# Sequence changes in a minibinder against a bacterial DUF1311 domain-containing protein

The target is a bacterial DUF1311 domain-containing protein.

Target sequence: MGSLSDRSLFRAPSRGVAALLVLLPALCSPAASRAEDGAPPAVRQIAPGFMPYYNLGSPAGAGPAGSPPFEVVLPSRERPLGGCDRSLSRILFNRCLYATLEFSRRMLEMTVAAARTSVEARSDLPPGYRSRWIRVLDEVHARWKEARNLECGQLVFLERGPKANIFEERAQCTLAAERERIEDLRRRYGLE

Starting binder sequence: SDEEDSEEALELLRRFKTAFFKLRRMGVSKNEIIAALEIIIASDLVSDKKKERLEDIVFFLERELSDDDDSEEIFESFFQFLEDFFQ

Computed backbone of the complex, before any changes:
């Protein structure tokens, strides 16, 4: 034994470095570089104001026309999937759901930030009181997100089974939960 | 075409899935995997098409898995979800 082997003196790379060492060859392979066949890219241009970061991508084949074949809008009780129409192709429907999920997530986080700002503006309350309020608001929001992820990610999958359209079911669950949370926060904090 | 874009996305996903399971078996957390993906997305080492798909993967990793999930069954369900999404 007596192995003062290089292994005992060698520090393993950090887990972040290990992640890069594994992911770079897996994801950066040039093997599929010629896969584009002249068809329009899958990414569709979304009108400004819906999903800004989604529009940072390459203009799709419809990009010069400015608008995708679907509208990204915040879901409502009447339109639980926003502007996503089932008459779209499967790919376009899924892209619409993805864009709507991103818009909903952004609106939710903006709503929480607005609630924080409304608490900060309560000059009638002591600064320590406001600080405690914001800490509790943020903790409640973090725990709410964990519960939503369990409910809409894991529980919905187990309830629906492996052959259901899991992405659509999870998206609908997430969008409904986020809509209700946004409405609740807006009501409680007097937000528009 | 949609079919060829779908094939590219599914191949990328298969490669990521293999790397993901390897990294999880090495003890690398979900959040450490996401951080590495963000570095790759910010780089010039992958095409814009790949960046879009990797951004999709990051989005769903953040929403669908807890950092302390360690169940192979949960991971398989997550990747089946992504396969459906990328079709």

All structures and outcomes reported here are computed predictions, plausible but not confirmed by measurement.

## 1. Q80E

The Q80E variant is probably indistinguishable in predicted affinity from the starting design, which serves as the initial reference. Binder position 80 lies in helix 4, and neither the glutamine nor the glutamate makes a lasting contact, so the added charge has no partner in this pose. The binder shifts, and its Phe81 moves off target Arg170. The change is not kept.

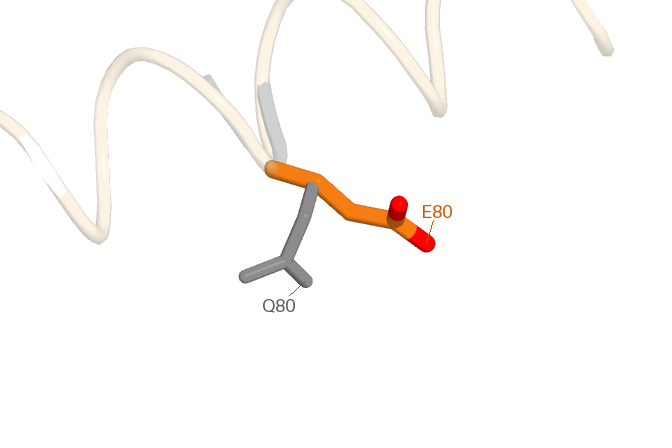
The Q80E site, with the old side chain in gray and the new in orange; target residues, blue in close-ups, are too distant to appear here. Dashes in these pictures mark polar contacts in a single prediction; some don't hold up in repeat predictions, and the text doesn't count them.

## 2. L12Y, A19F, G27E and L45E

After L12Y, A19F, G27E and L45E, the binder is expected to bind more loosely. In the reference, binder Leu12 in helix 1 rests against target Leu27, and binder Ala19 grazes target Val22, Leu23 and Ala26. In the binder's loops, Gly27 lies near target Arg15, and Leu45 near target Leu24 and Cys28.

The variant cannot be placed reliably on the target. Larger rings may crowd the target helix, and a glutamate may suit its nonpolar surface poorly, but no single change can be blamed. The reference stands.

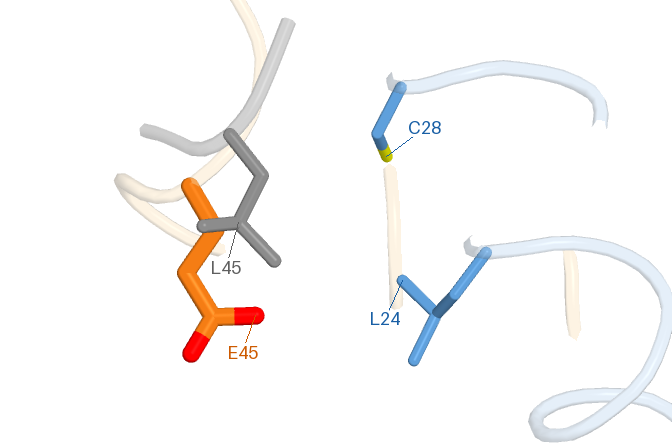
The L45E change beside target Leu24 and Cys28.

## 3. L23G and E32D

Once L23G and E32D are in the sequence, predicted affinity is lower. Binder Leu23 in helix 1 originally nestles among target Ala19, Val22 and Leu23, while binder Glu32 in helix 2 forms a salt bridge with target Arg15. No dependable pose emerges for the variant. Glycine removes a hydrophobic side chain and tends to destabilize helices, and aspartate keeps the charge with less reach. Either could account for the loss, and both are discarded.

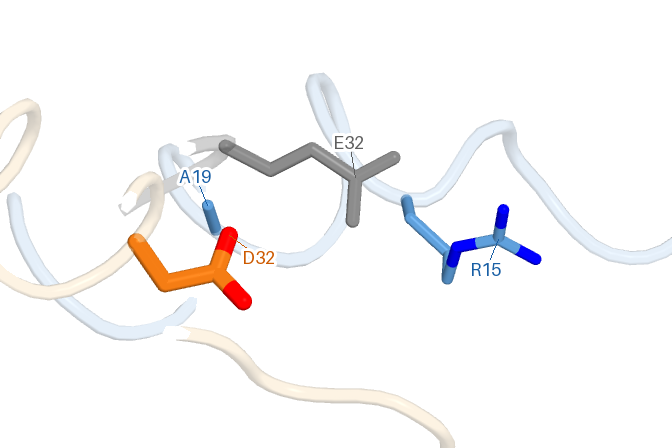
The E32D change with target Arg15 and Ala19.

## 4. F59Y

With F59Y, the modelled hold on the target is essentially unchanged. Binder Phe59 in helix 3 has no persistent contact, whereas the tyrosine, in a shifted pose, lies against target Tyr98 and Leu101. These added contacts bring no evident benefit, and Phe59 stays.

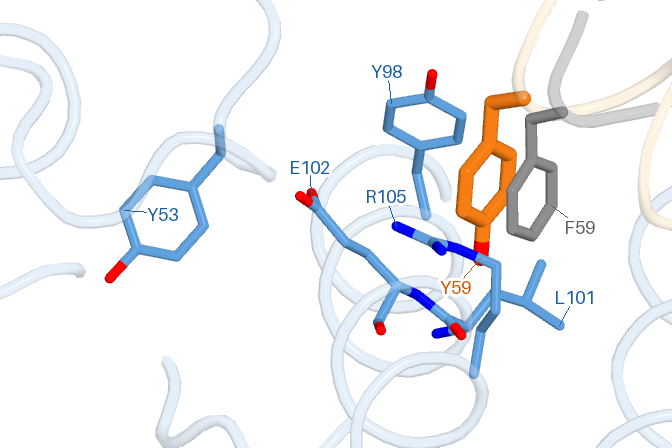
The F59Y change among target Tyr53, Tyr98, Leu101, Glu102 and Arg105.

## 5. K22L

The K22L variant is predicted to be about as good a binder as the reference. Both side chains at this helix 1 position touch target Val22, which suggests that the aliphatic stem of lysine already supplies what leucine offers. The pose moves, and binder Asp84 meets target Asn165 and hydrogen-bonds to the backbone of target Ile166. The change is not carried forward.

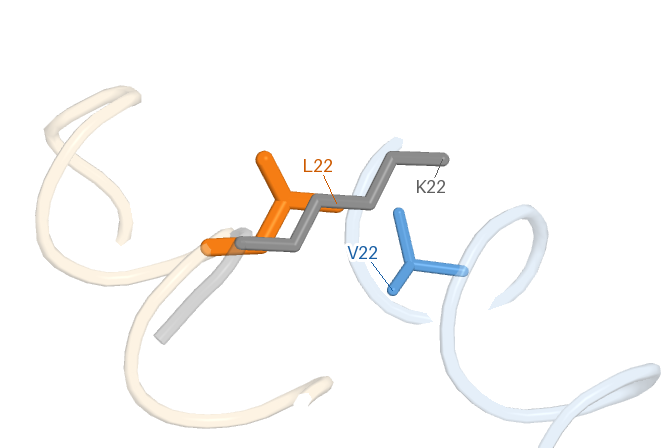
The K22L change next to target Val22.

## 6. F81Y

F81Y leaves computed binding close to that of the reference. Binder Phe81 in helix 4 sits against target Phe167 and Arg170, and the tyrosine keeps neither contact. In the repositioned binder, Glu52 forms a salt bridge with target Arg135 and Asp56 meets target Pro126, while Arg53 approaches the like charge of target Arg132. Gains and losses may roughly cancel. Phe81 is retained.

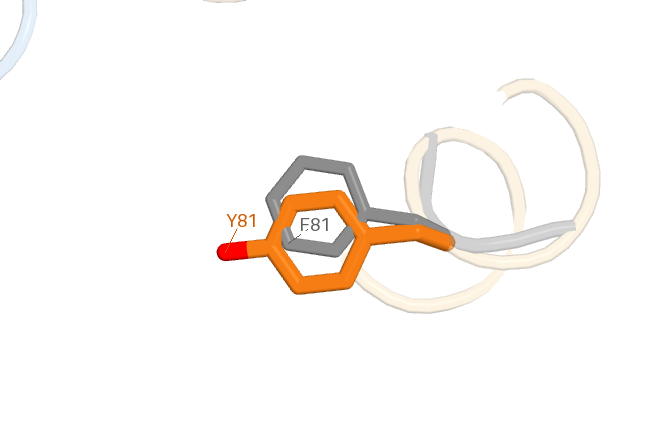
The F81Y change, with no target residue near enough to be drawn.

## 7. E4D

After E4D, the binder is expected to bind much as before. Neither acid at this position early in helix 1 engages the target consistently. Although the pose shifts, a neutral result is reasonable for a charge-preserving change away from the interface. The starting design remains the reference.

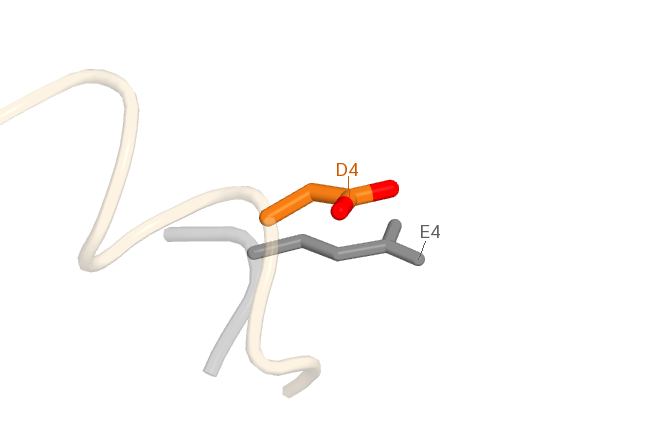
The E4D change, with no target residue within drawing range.

## 8. R63I and S77P

Once R63I and S77P are introduced, predicted affinity stays about level. Binder Arg63 in helix 3 has no stable partner, while the isoleucine reaches target Tyr98. Position 77 in helix 4 makes no regular contact as serine or proline. The pose shifts, separating binder Phe81 from target Arg170. Helix strain from proline could offset the new packing, but the two effects are not separated here. Neither change is kept.

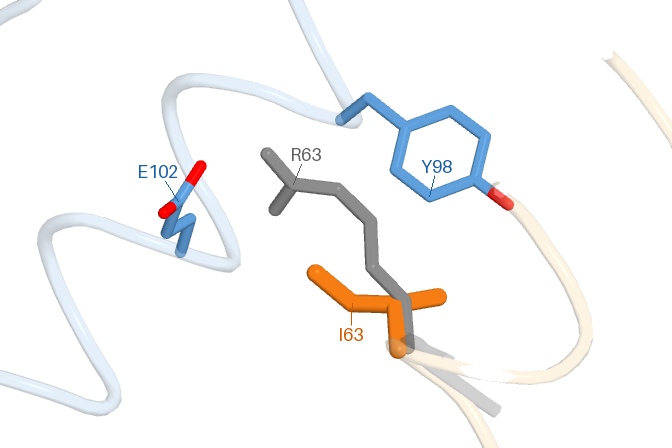
The R63I change with target Tyr98 and Glu102.

## 9. S1E, E32S, I40F and D56K

With S1E, E32S, I40F and D56K, the modelled hold on the target loosens. In helix 2 of the reference, Glu32 pairs with target Arg15, and Ile40 fits among target Leu20, Leu23 and Leu24. Binder Ser1 and Asp56 have no settled contacts.

The variant's placement is uncertain. Serine cannot preserve the salt bridge, and phenylalanine may be too bulky for the leucine cluster, making these the likelier causes, though neither is tested alone. The set is dropped.

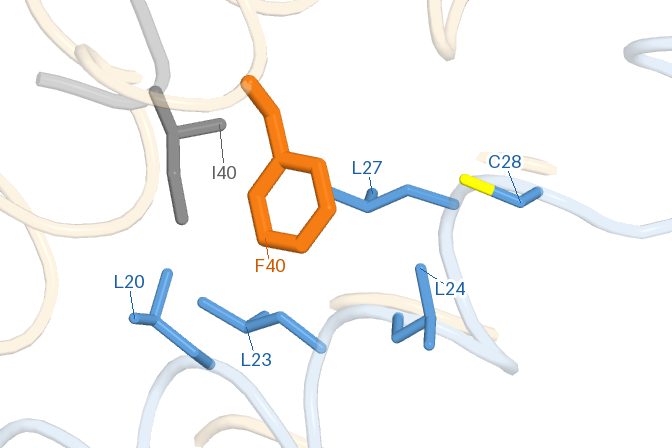
The I40F change among target Leu20, Leu23, Leu24, Leu27 and Cys28.

## 10. R63K

The R63K variant is predicted to be a better binder than the reference. Where the arginine in helix 3 has no lasting contact, Lys63 forms a salt bridge with target Glu102. The pose shifts as well: binder Asp2 gains a backbone hydrogen bond with target Arg90, binder Glu64 hydrogen-bonds to target Tyr98, and binder Asp84 touches target Ile166. Binder Phe81 leaves target Arg170.

Arginine and lysine are both positive, so charge alone is not the explanation. The smaller lysine head group may fit beside target Glu102 more readily, supplying an ion pair that the earlier isoleucine cannot. This variant becomes the reference.

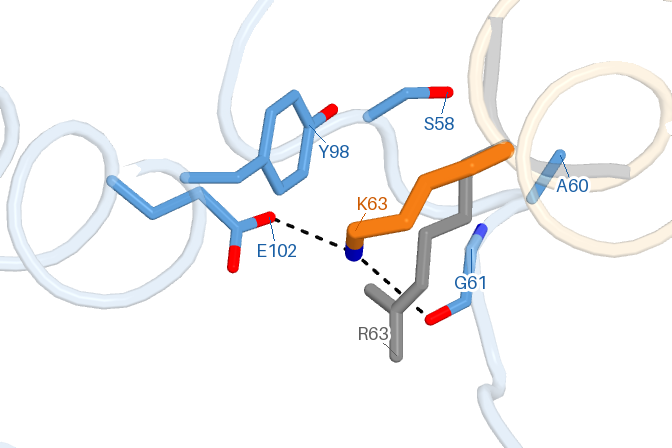
The R63K change with target Ser58, Ala60, Gly61, Tyr98 and Glu102.

## 11. S6T, K50S, K63R and F81E

Combining S6T, K50S, K63R and F81E gives looser predicted binding than the reference. Before the changes, binder Ser6 hydrogen-bonds to target Arg90, and binder Lys50 to the backbone of target Leu27. Binder Lys63 pairs with target Glu102, and binder Phe81 lies against target Tyr98 and Phe167.

No trustworthy pose is obtained. K63R reverses the preceding gain, and F81E puts a charge beside aromatic rings. Both plausibly contribute, as might disrupted hydrogen bonds, but their shares are unknown. The reference is unchanged.

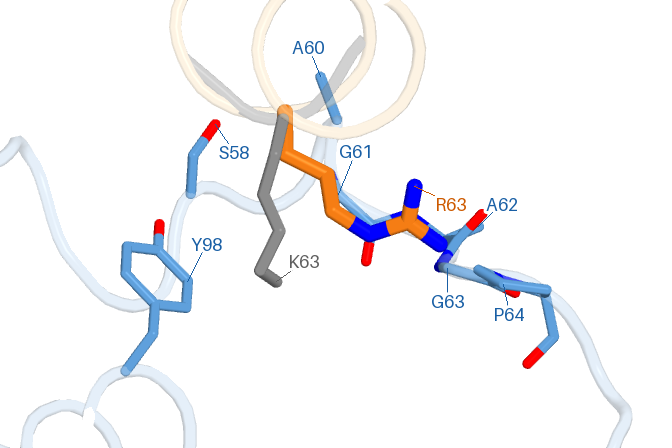
The K63R change near target Ser58, the Ala60 to Pro64 stretch and Tyr98.

## 12. R53F

After R53F, the binder is expected to bind far more tightly. Binder Arg53 in helix 3 leans on target Ile91, yet the phenylalanine has no sustained target contact, so direct contacts do not explain the gain.

Elsewhere, binder Phe59, Glu64 and Phe86 gain packing against target Arg95, Tyr98 and Ile91, respectively, while binder Leu12 loses target Leu27. Removing a positive charge near an arginine-bearing target helix may help helices 3 and 4 settle there, although this is conjecture. R53F joins R63K in the reference.

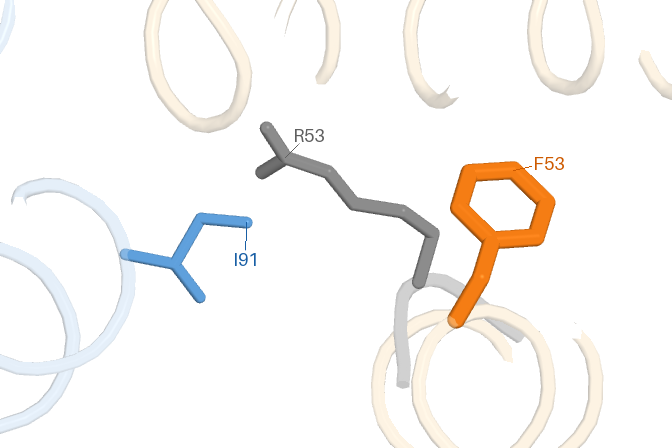
The R53F change with target Ile91.

## 13. Q80R

Once Q80R is in the sequence, predicted affinity is much lower. In the current reference, binder Gln80 in helix 4 rests on target Arg44. The arginine loses this contact and the pose shifts, breaking the salt bridge between binder Asp84 and target Arg44 and parting binder Asp2 from target Arg90. Repulsion between the new arginine and target Arg44 is a reasonable inference. The change is rejected.

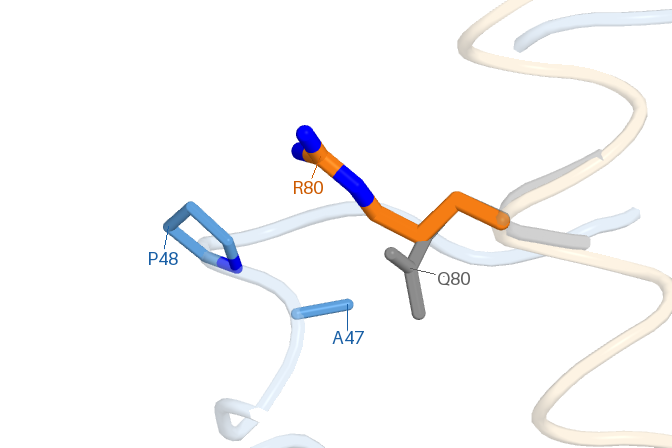
The Q80R change with target Ala47 and Pro48.

## 14. D2Q, V46F, E62H and F85D

With D2Q, V46F, E62H and F85D, the modelled hold on the target loosens greatly. In the reference, binder Phe85 in helix 4 is surrounded by target Ile91, Asn94, Arg95 and Phe167, with a backbone hydrogen bond to Asn94. Binder Asp2 touches target Arg90, loop residue Val46 only brushes target Leu27 and Cys28, and binder Glu62 has no regular partner.

The variant has no well-defined pose. Replacing a well-packed ring with a small acid is the most obvious liability, but the other changes may share in the loss. None is retained.

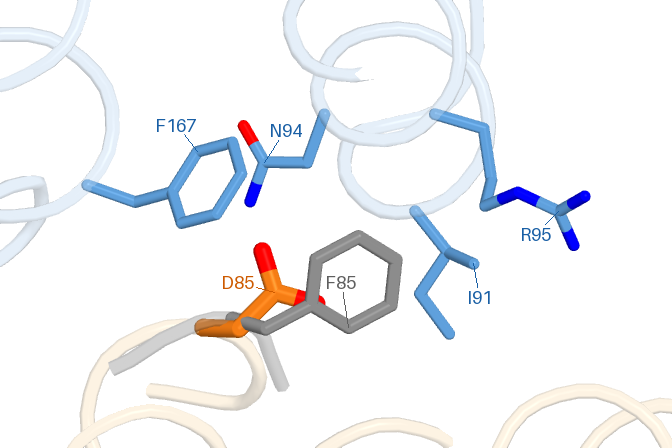
The F85D change among target Ile91, Asn94, Arg95 and Phe167.

## 15. S1D, K17R, D56L and Q80E

The variant carrying S1D, K17R, D56L and Q80E is predicted to be a better binder than the reference. Binder positions 1 and 17 remain without stable contacts. In helix 3, Asp56 trades a salt bridge with target Arg95 for leucine packing against the same residue, and binder Phe59 moves from target Arg95 to Gly63. In helix 4, Glu80 keeps the contact with target Arg44 and adds a salt bridge.

A benefit from this ion pair would fit both the poor Q80R result and the neutral Q80E result in variant 1, where position 80 has no partner. Its contribution is not isolated, however. All four changes enter the reference.

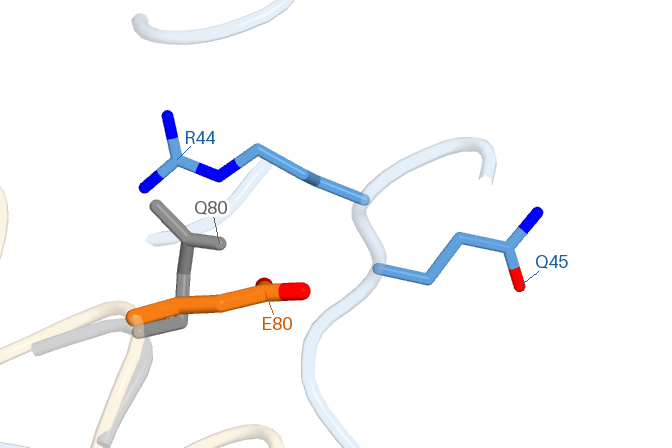
The Q80E change with target Arg44 and Gln45.

## 16. E55Y and F75Q

Together, E55Y and F75Q give tighter predicted binding than the reference. In helix 3, binder Glu55 skims target Pro64 and Ala65, and the tyrosine only skims target Gly63 and Pro64. Position 75 in helix 4 has no consistent contact before or after. Binder Val46 gains packing against target Cys28, while binder Asp84 loses target Ile166. These modest differences do not explain the improvement. Both changes are kept.

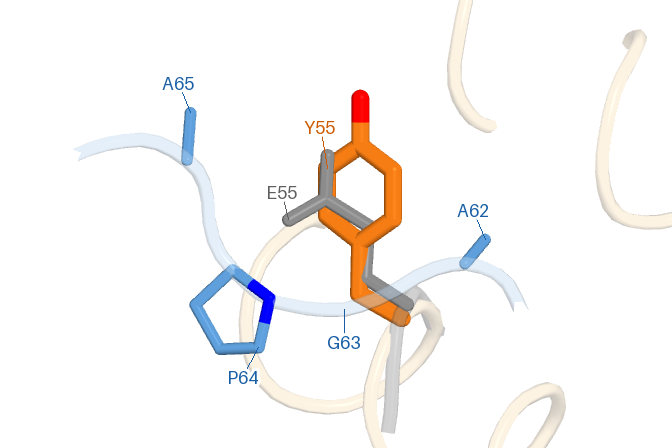
The E55Y change beside target Ala62, Gly63, Pro64 and Ala65.

## Final design and target preferences

Variant 16 is the best design overall and is predicted to bind far better than the start, with a confidently modelled interface. It carries S1D, K17R, R53F, E55Y, D56L, R63K, F75Q and Q80E.

Final binder sequence: DDEEDSEEALELLRRFRTAFFKLRRMGVSKNEIIAALEIIIASDLVSDKKKEFLYLIVFFLEKELSDDDDSEEIQESFFEFLEDFFQ

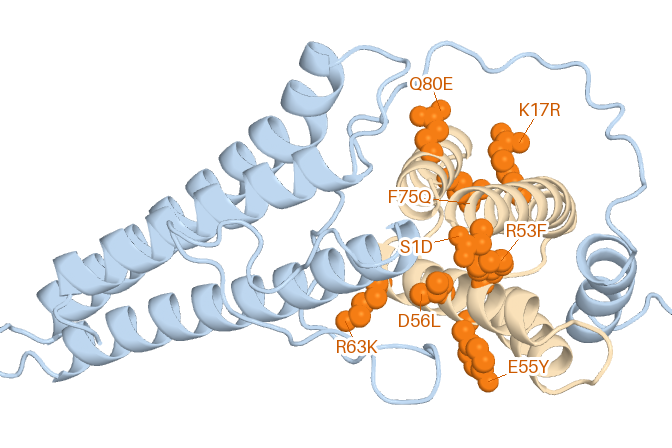
The final complex, with the target in pale blue, the binder in pale orange and side chains that differ from the start as orange spheres.

Along the target helix from Arg15 to Cys28, the predictions favor nonpolar binder residues, including Leu12, Phe16, Leu23 and Ile40, with binder Glu32 pairing with target Arg15. In helices 3 and 4, binder Phe59 and Phe60 meet target Tyr98, while binder Phe81 and Phe85 cover a surface that includes target Phe50, Ile91 and Phe167. Lysine is favored at binder position 63, opposite target Glu102, and acids at 80 and 84 appear to suit target Arg44, with Asp84 holding the salt bridge in the final model. Phenylalanine is strongly preferred to arginine at binder position 53, apparently for indirect reasons.

The predictions disfavor arginine at binder position 80. With less certainty, because the evidence comes from combined changes, they also argue against shortening binder Leu23 or Glu32, enlarging side chains that face the leucine-rich target helix, and replacing binder Phe81 or Phe85 with acids.